The starting design is a 94-residue helical minibinder directed at a DUF4913 domain-containing protein from Actinomycetes.

Starting design: GPSEEDVEEFKRRMRALAERLAEELRELGVSEKTVEWVKKIIEGFIESEGSADDFIGVQRVIAQHLFRGDEEKFNKMMEIAEEQYEVAKELERR

Target: MSASLADAGPDGPDAWASDTAEPEPLFSNPEEFVVEFLSPLIQRRLGGSYTWCPRWWAHAEGLLRITALWETWEHFRYEGALGMSTWLLHHADPHLAVLLSKDNGPFSSCKPDRHVALPPLPHEPAPDGMWMAAAFSDSRPDGMDVNSSES

Predicted complex (target, then binder):
């Protein structure tokens, strides 16, 4: 697994970088990962408590979680006997529980053959001055030469 | 709602910005394979006429993935994505 910098290659330190560099990923992007690995792996009945979106990449949360799954899979596939178990328990299970959930996942309004866009989380501006209140400024040194005022 | 001419104008403007993004990514040293992947994602949104809010969110995730730790590249990509967001919002207002 690990090679010291001194042992990187036959001719010294410059050669070690190629032997100790993280391997090139097997897949070039998250779509290849989904098509070649994740989709064939996950064979679950959809339509009950599980759902999916054919345009998973069109959901920001979907894209983020799938990219994280792909990148962690690329890492853990080299971690010996524990690698895939670690990936499944700590990365795939939690992300898939969210992604596949018809009740509360990012694809909850989608069907296996139909994408439905959802609005982002709503937000309203905080009241003027909320972040300037003394509670948020208590650690600010008194008498600084900044132009801002606490009033 | 938007006319067919409004939609074609939207698509034309979005594609022009996508080509500008591709040029800037190449200048920053991003591989051609990655540039083509980014262009395909943008084209998918253009053809779906999807939500502008979804588009900017997806572009932010892509930029974070590609350029974690590289503030200059991240900011340049998001600058163009914000221009594309405004073009998409203009269509939605019609």
């Amino acid at each position: 697994m690990s090679a010291s910098l001194a042992d990187a290659g036959p001719d010294g330190p410059d050669a070690w970088a190629s032997d100790t560099a993280e391997p090139e990923p097997l897949f070039s992007n998250p779509e290849e990962f989904v098509v070649e690995f994740l989709s064939p792996l996950i064979q679950r009945r959809l339509g009950g408590s599980y759902t999916w979106c054919p345009r998973w990449w069109a959901h920001a949360e979907g894209l983020l979680r799938i990219t994280a799954l792909w990148e962690t899979w690329e890492h853990f596939r080299y971690e010996g006997a524990l690698g895939m178990s670690t990936w499944l328990l700590h990365h795939a299970d939690p992300h898939l529980a969210v992604l596949l959930s018809k009740d509360n996942g990012p694809f909850s309004s989608c069907k296996p053959d139909r994408h439905v866009a959802l609005p982002p989380l709503p937000h309203e501006p905080a009241p003027d001055g909320m972040w300037m209140a003394a509670a948020f400024s208590d650690s600010r040194p008194d008498g600084m030469d900044v132009n801002s005022s606490e009033s | 709602g938007p006319s067919e001419e409004d939609v074609e104008e939207f698509k034309r403007r979005m594609r022009a910005l996508a080509e500008r993004l591709a040029e800037e990514l190449r200048e920053l040293g991003v591989s051609e394979k990655t540039v083509e992947w980014v262009k395909k994602i943008i084209e998918g949104f253009i053809e779906s006429e999807g939500s502008a809010d979804d588009f900017i969110g997806v572009q932010r995730v892509i930029a974070q993935h590609l350029f974690r730790g590289d503030e200059e590249k991240f900011n340049k990509m998001m600058e163009i994505a914000e221009e594309q967001y405004e073009v998409a919002k203009e269509l939605e207002r019609r």

On binder helix 2, K33 hydrogen-bonds to target S28, and W37 rests on target N29 and P30. On helix 3, D53 meets target P120, while V58, V61, I62 and H65 follow a largely helical stretch of the target from A58 to E71. Binder R68, in a loop, forms a salt bridge with target E71.

Every structure and outcome here reflects a computed view of the interface, not a laboratory measurement. Each variant is built from, and compared with, the best design so far, called the reference.

## Variant 1

Problem: Binder H65 lies against target T67, W70 and E71, hydrogen-bonding to E71. What does H to I at position 65 do?

Solution: The change is predicted to be neutral and is not kept. Isoleucine contacts target L64 and T67, so nonpolar packing may offset the lost hydrogen bond.

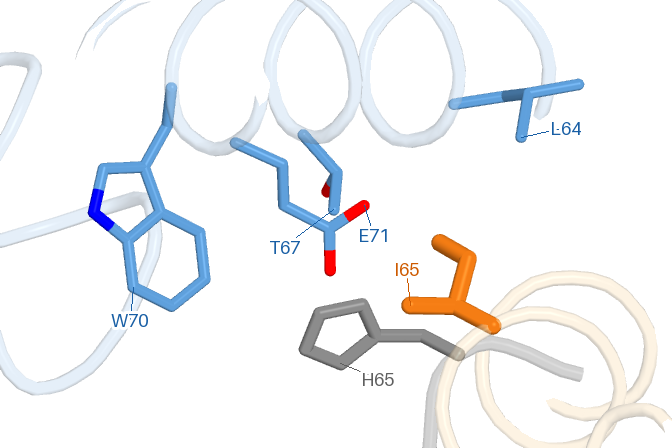
H to I at position 65, with the old side chain gray, the new one orange, and target L64, T67, W70 and E71 blue. Only one of the repeated predictions is pictured each time, with dashes for its possible hydrogen bonds; the text follows the consensus of the predictions, so the two can differ.

## Variant 2

Problem: Binder D54 grazes target A58, A117 and L118, and binder G57 grazes target A60. What follows from D to M at position 54 with G to D at position 57?

Solution: Predicted binding is weaker, and the binder cannot be placed reliably. Losing the acid at 54 or crowding target A60 could be responsible.

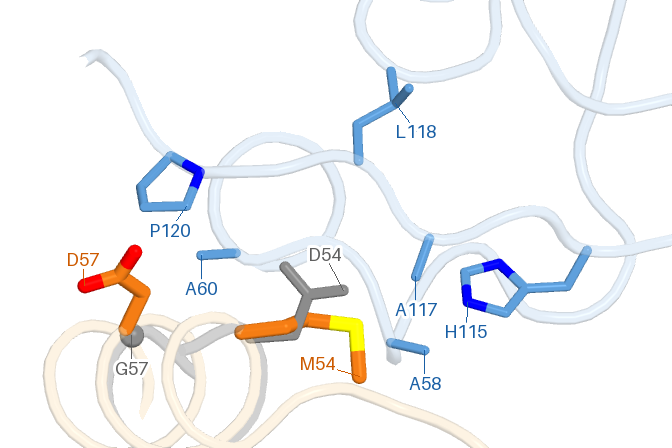
D to M at position 54 and G to D at position 57, overlaid on the reference pose near target A58, A60, H115 and A117.

## Variant 3

Problem: Binder F45 has no lasting target contact, and D54 only brushes the target. How does F to I at position 45 fare alongside D to E at position 54?

Solution: Computed binding goes up sharply, and this variant becomes the reference. E54 hydrogen-bonds to target H115 and rests on A117, while I45 lightly touches target W57. Binder W37 gains packing and a hydrogen bond with target E31, and the backbone of binder G44 hydrogen-bonds to target R55, though binder V58 leaves target A60. Glutamate's longer reach and a smaller side chain at 45 may improve the seating, but neither is tested alone.

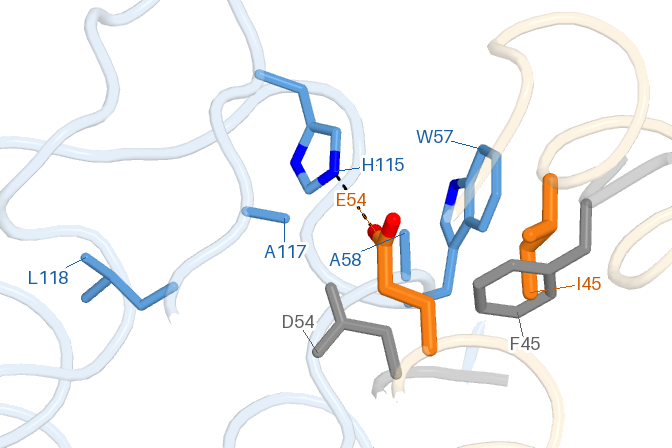
F to I at position 45 and D to E at position 54, with target W57, H115 and A117.

## Variant 4

Problem: Binder W37 covers target N29, P30 and E31, hydrogen-bonding to E31. What happens with W to I at position 37?

Solution: The change is predicted to be severely damaging. The binder shifts, leaving I37 just brushing target W16. Binder K33 loses target S28 and E32, although binder S48 picks up target R55 and W57. Isoleucine probably cannot replace the broad indole ring and its hydrogen-bond donor.

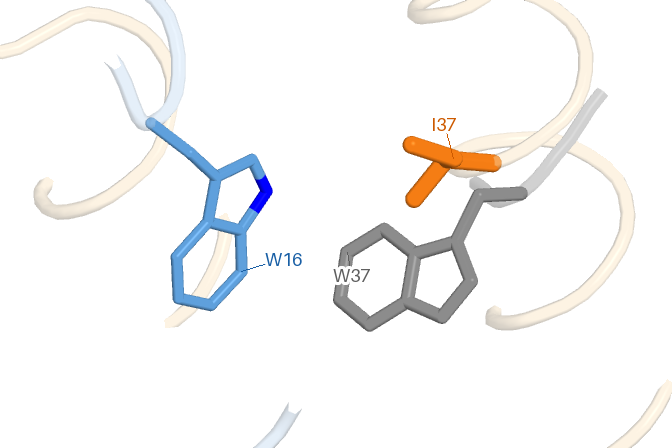
W to I at position 37 near target W16, with the old binder overlaid on the new pose.

## Variant 5

Problem: Binder S51 sits in a loop, without consistent target contact. What is the effect of S to A at position 51?

Solution: Predicted binding is stronger, and A51 joins the reference. Alanine makes no steady contact either, so the contacts do not explain the gain.

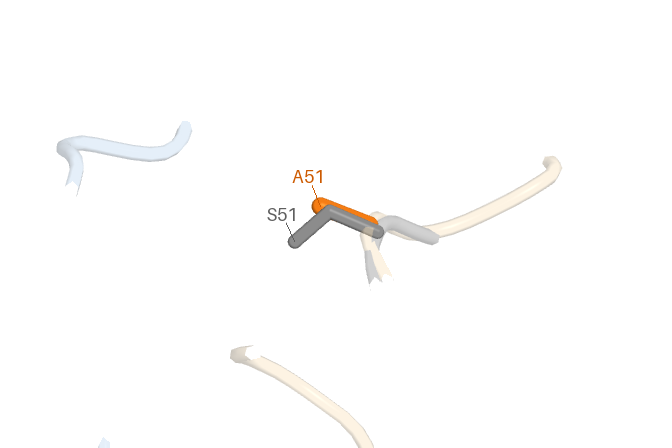
S to A at position 51, with the old binder overlaid on the new pose and no target residue nearby.

## Variant 6

Problem: Binder V58 sits against target A58. What comes of V to S at position 58?

Solution: Computed binding goes down steeply, and no dependable pose emerges. Small, polar serine likely gives up nonpolar packing that valine supplies.

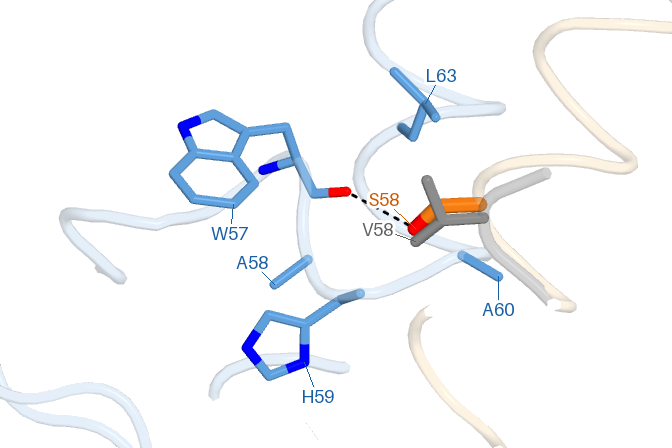
V to S at position 58, beside target W57, A58, H59, A60 and L63.

## Variant 7

Problem: Binder G44 hydrogen-bonds to target R55 through its backbone, while N75, on binder helix 4, has no regular target partner. What about G to I at position 44 with N to Y at position 75?

Solution: The pair is expected to hurt badly, and the binder's placement becomes uncertain. Branched isoleucine may obstruct the close approach to target R55, though the tyrosine could contribute.

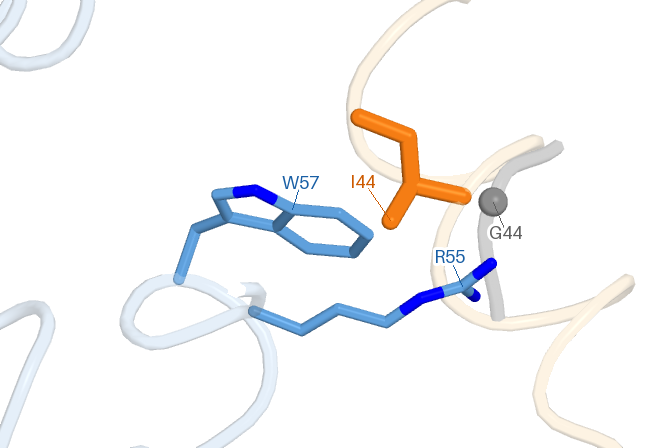
G to I at position 44, overlaid on the reference pose by target R55 and W57.

## Variant 8

Problem: Binder G44 meets target R55, and L91, on binder helix 4, makes no stable target contact. How does G to A at position 44 do with L to H at position 91?

Solution: The pair is predicted to be tolerated, with little difference, so the reference stands. A44 keeps the backbone hydrogen bond and touches target W57, and binder S48 gains a hydrogen bond to target R55. There appears to be room for a methyl group.

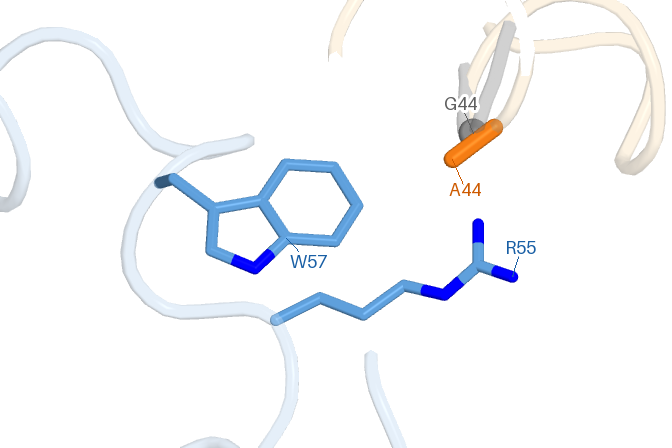
G to A at position 44, with target R55 and W57.

## Variant 9

Problem: Binder I62 presses on target L63, while binder N75 lacks a steady target contact. What results from I to T at position 62 with N to R at position 75?

Solution: Predicted binding is much weaker. The pose moves, T62 only skims target L63, and binder G44 loses its bond to target R55. R75 finds no target partner, so a polar group facing leucine is the likelier cause, though it is not isolated.

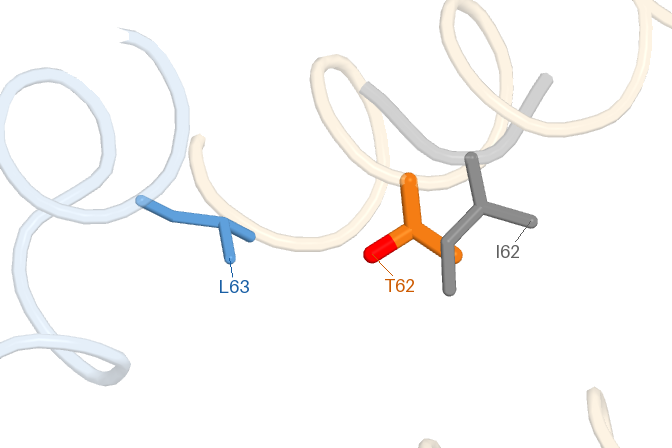
I to T at position 62 near target L63, with the old binder overlaid on the new pose.

## Variant 10

Problem: Binder E54 hydrogen-bonds to target H115 and contacts A117. What does E to R at position 54 do?

Solution: The change is predicted to be strongly deleterious, leaving no trustworthy pose. Arginine is longer and positive, and presumably cannot stand in for a carboxylate accepting a hydrogen bond from histidine.

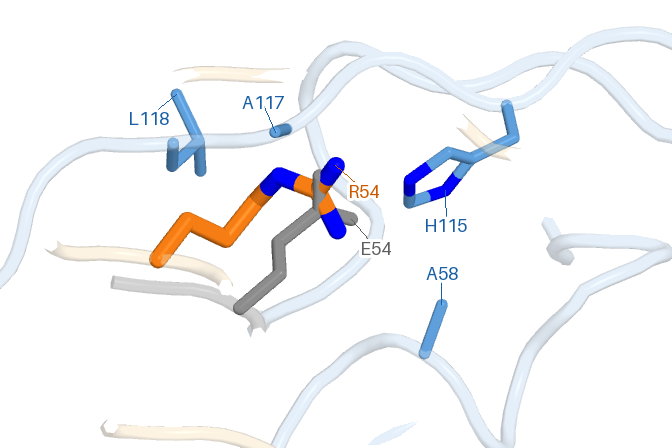
E to R at position 54, overlaid on the reference pose near target A58, H115, A117 and L118.

## Variant 11

Problem: Binder W37 spans target N29, P30 and E31. How does W to A at position 37 fare?

Solution: Computed binding goes far down, and the binder finds no convincing placement. Together with the isoleucine result, this suggests that the indole is an anchor.

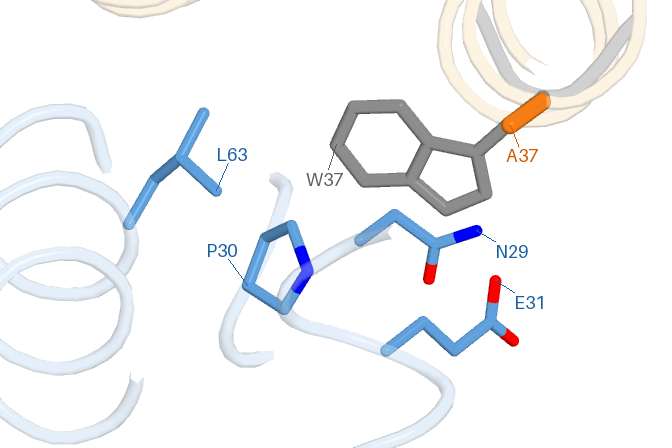
W to A at position 37, overlaid on the reference pose by target N29, P30, E31 and L63.

## Variant 12

Problem: Binder H65 contacts target T67, W70 and E71, while F74, on binder helix 4, has no persistent target contact. What follows from H to D at position 65 with F to W at position 74?

Solution: This variant is expected to hurt binding greatly. D65 keeps target T67 but puts its negative charge near target E71. W74 makes no steady contact, and binder W37 loses target E31. Since uncharged isoleucine is tolerated at 65, repulsion is a better explanation than the lost hydrogen bond, although W74 may play a part.

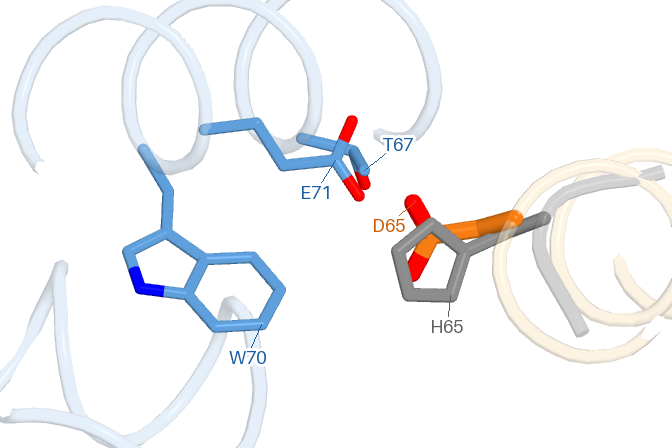
H to D at position 65, with target T67, W70 and E71.

## Variant 13

Problem: Binder K40 forms a salt bridge with target E31, and binder I62 meets target L63. What about K to V at position 40 with I to V at position 62?

Solution: Predicted binding is far weaker, with no reliable pose. Valine cannot form the salt bridge and has less reach toward the leucine, and either loss, or both, may matter.

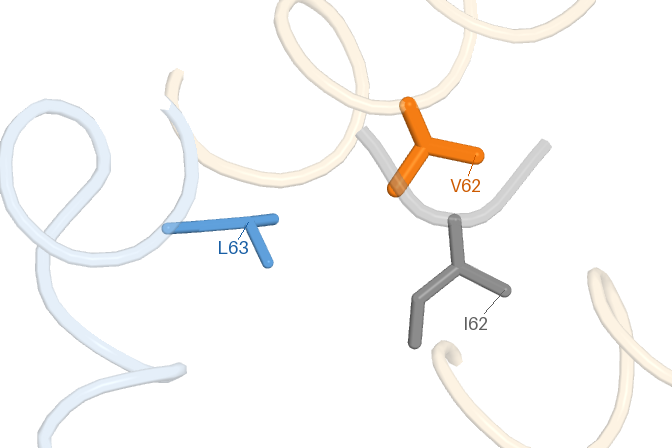
I to V at position 62, beside target L63.

## Variant 14

Problem: Binder I41 lies against target W57. What is the effect of I to Y at position 41?

Solution: The change is predicted to be highly damaging. Y41 still touches target W57, but binder K33 loses its salt bridge to target E32, and binder W37 loses target E31. The larger ring may push helix 2 out of alignment.

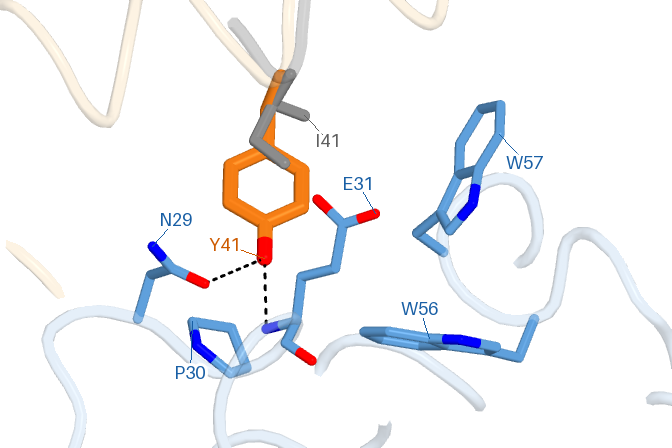
I to Y at position 41 near target P30, E31, W56 and W57, with the old binder overlaid on the new pose.

## Variant 15

Problem: Binder D53 rests on target P120, and binder R68 no longer holds a steady target contact. What comes of D to N at position 53 with R to P at position 68?

Solution: Computed binding goes down. The pose shifts, yet N53 still meets target P120 and P68 has no target partner, so the contacts offer no clear cause. Proline may strain the loop.

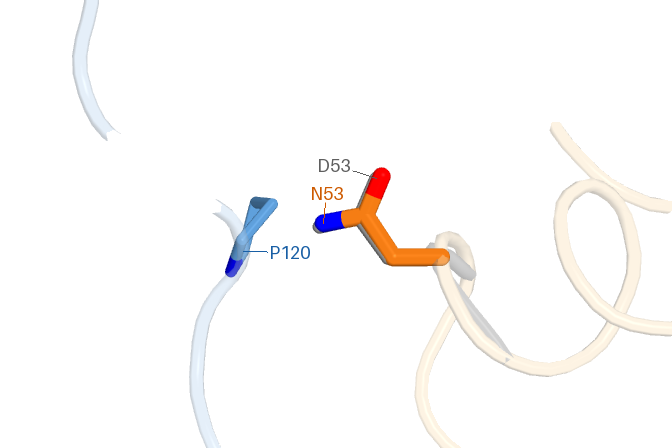
D to N at position 53 near target P120, with the old binder overlaid on the new pose.

## What this target wants

The best design is variant 5, with a confidently modelled interface and much stronger predicted binding than the start. It carries F to I at position 45, S to A at position 51 and D to E at position 54.

Final design: GPSEEDVEEFKRRMRALAERLAEELRELGVSEKTVEWVKKIIEGIIESEGAADEFIGVQRVIAQHLFRGDEEKFNKMMEIAEEQYEVAKELERR

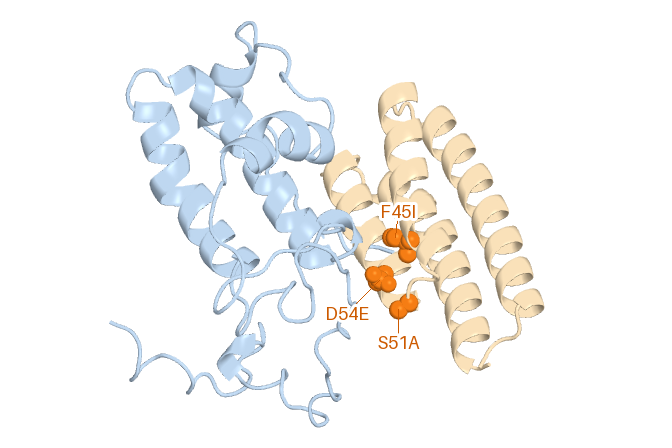
The final complex, with the target pale blue, the binder pale orange, and side chains that differ from the start as orange spheres.

On binder helix 2, the predictions favor tryptophan at 37 over target N29 to E31, isoleucine at 41 against target W57, and glycine or alanine at 44 beside target R55. Lysines at 33 and 40 complement target E32 and E31.

On helix 3, they favor glutamate at 54 for target H115, and nonpolar V58, V61 and I62 along target A58, A60, L63 and L64, though V61 is untested. Position 65 accepts histidine or isoleucine.

Single changes argue against a smaller aliphatic residue at 37, tyrosine at 41, arginine at 54 and serine at 58. Paired changes argue, less certainly, against bulk at 44, a shorter or polar side chain at 62, and negative charge at 65.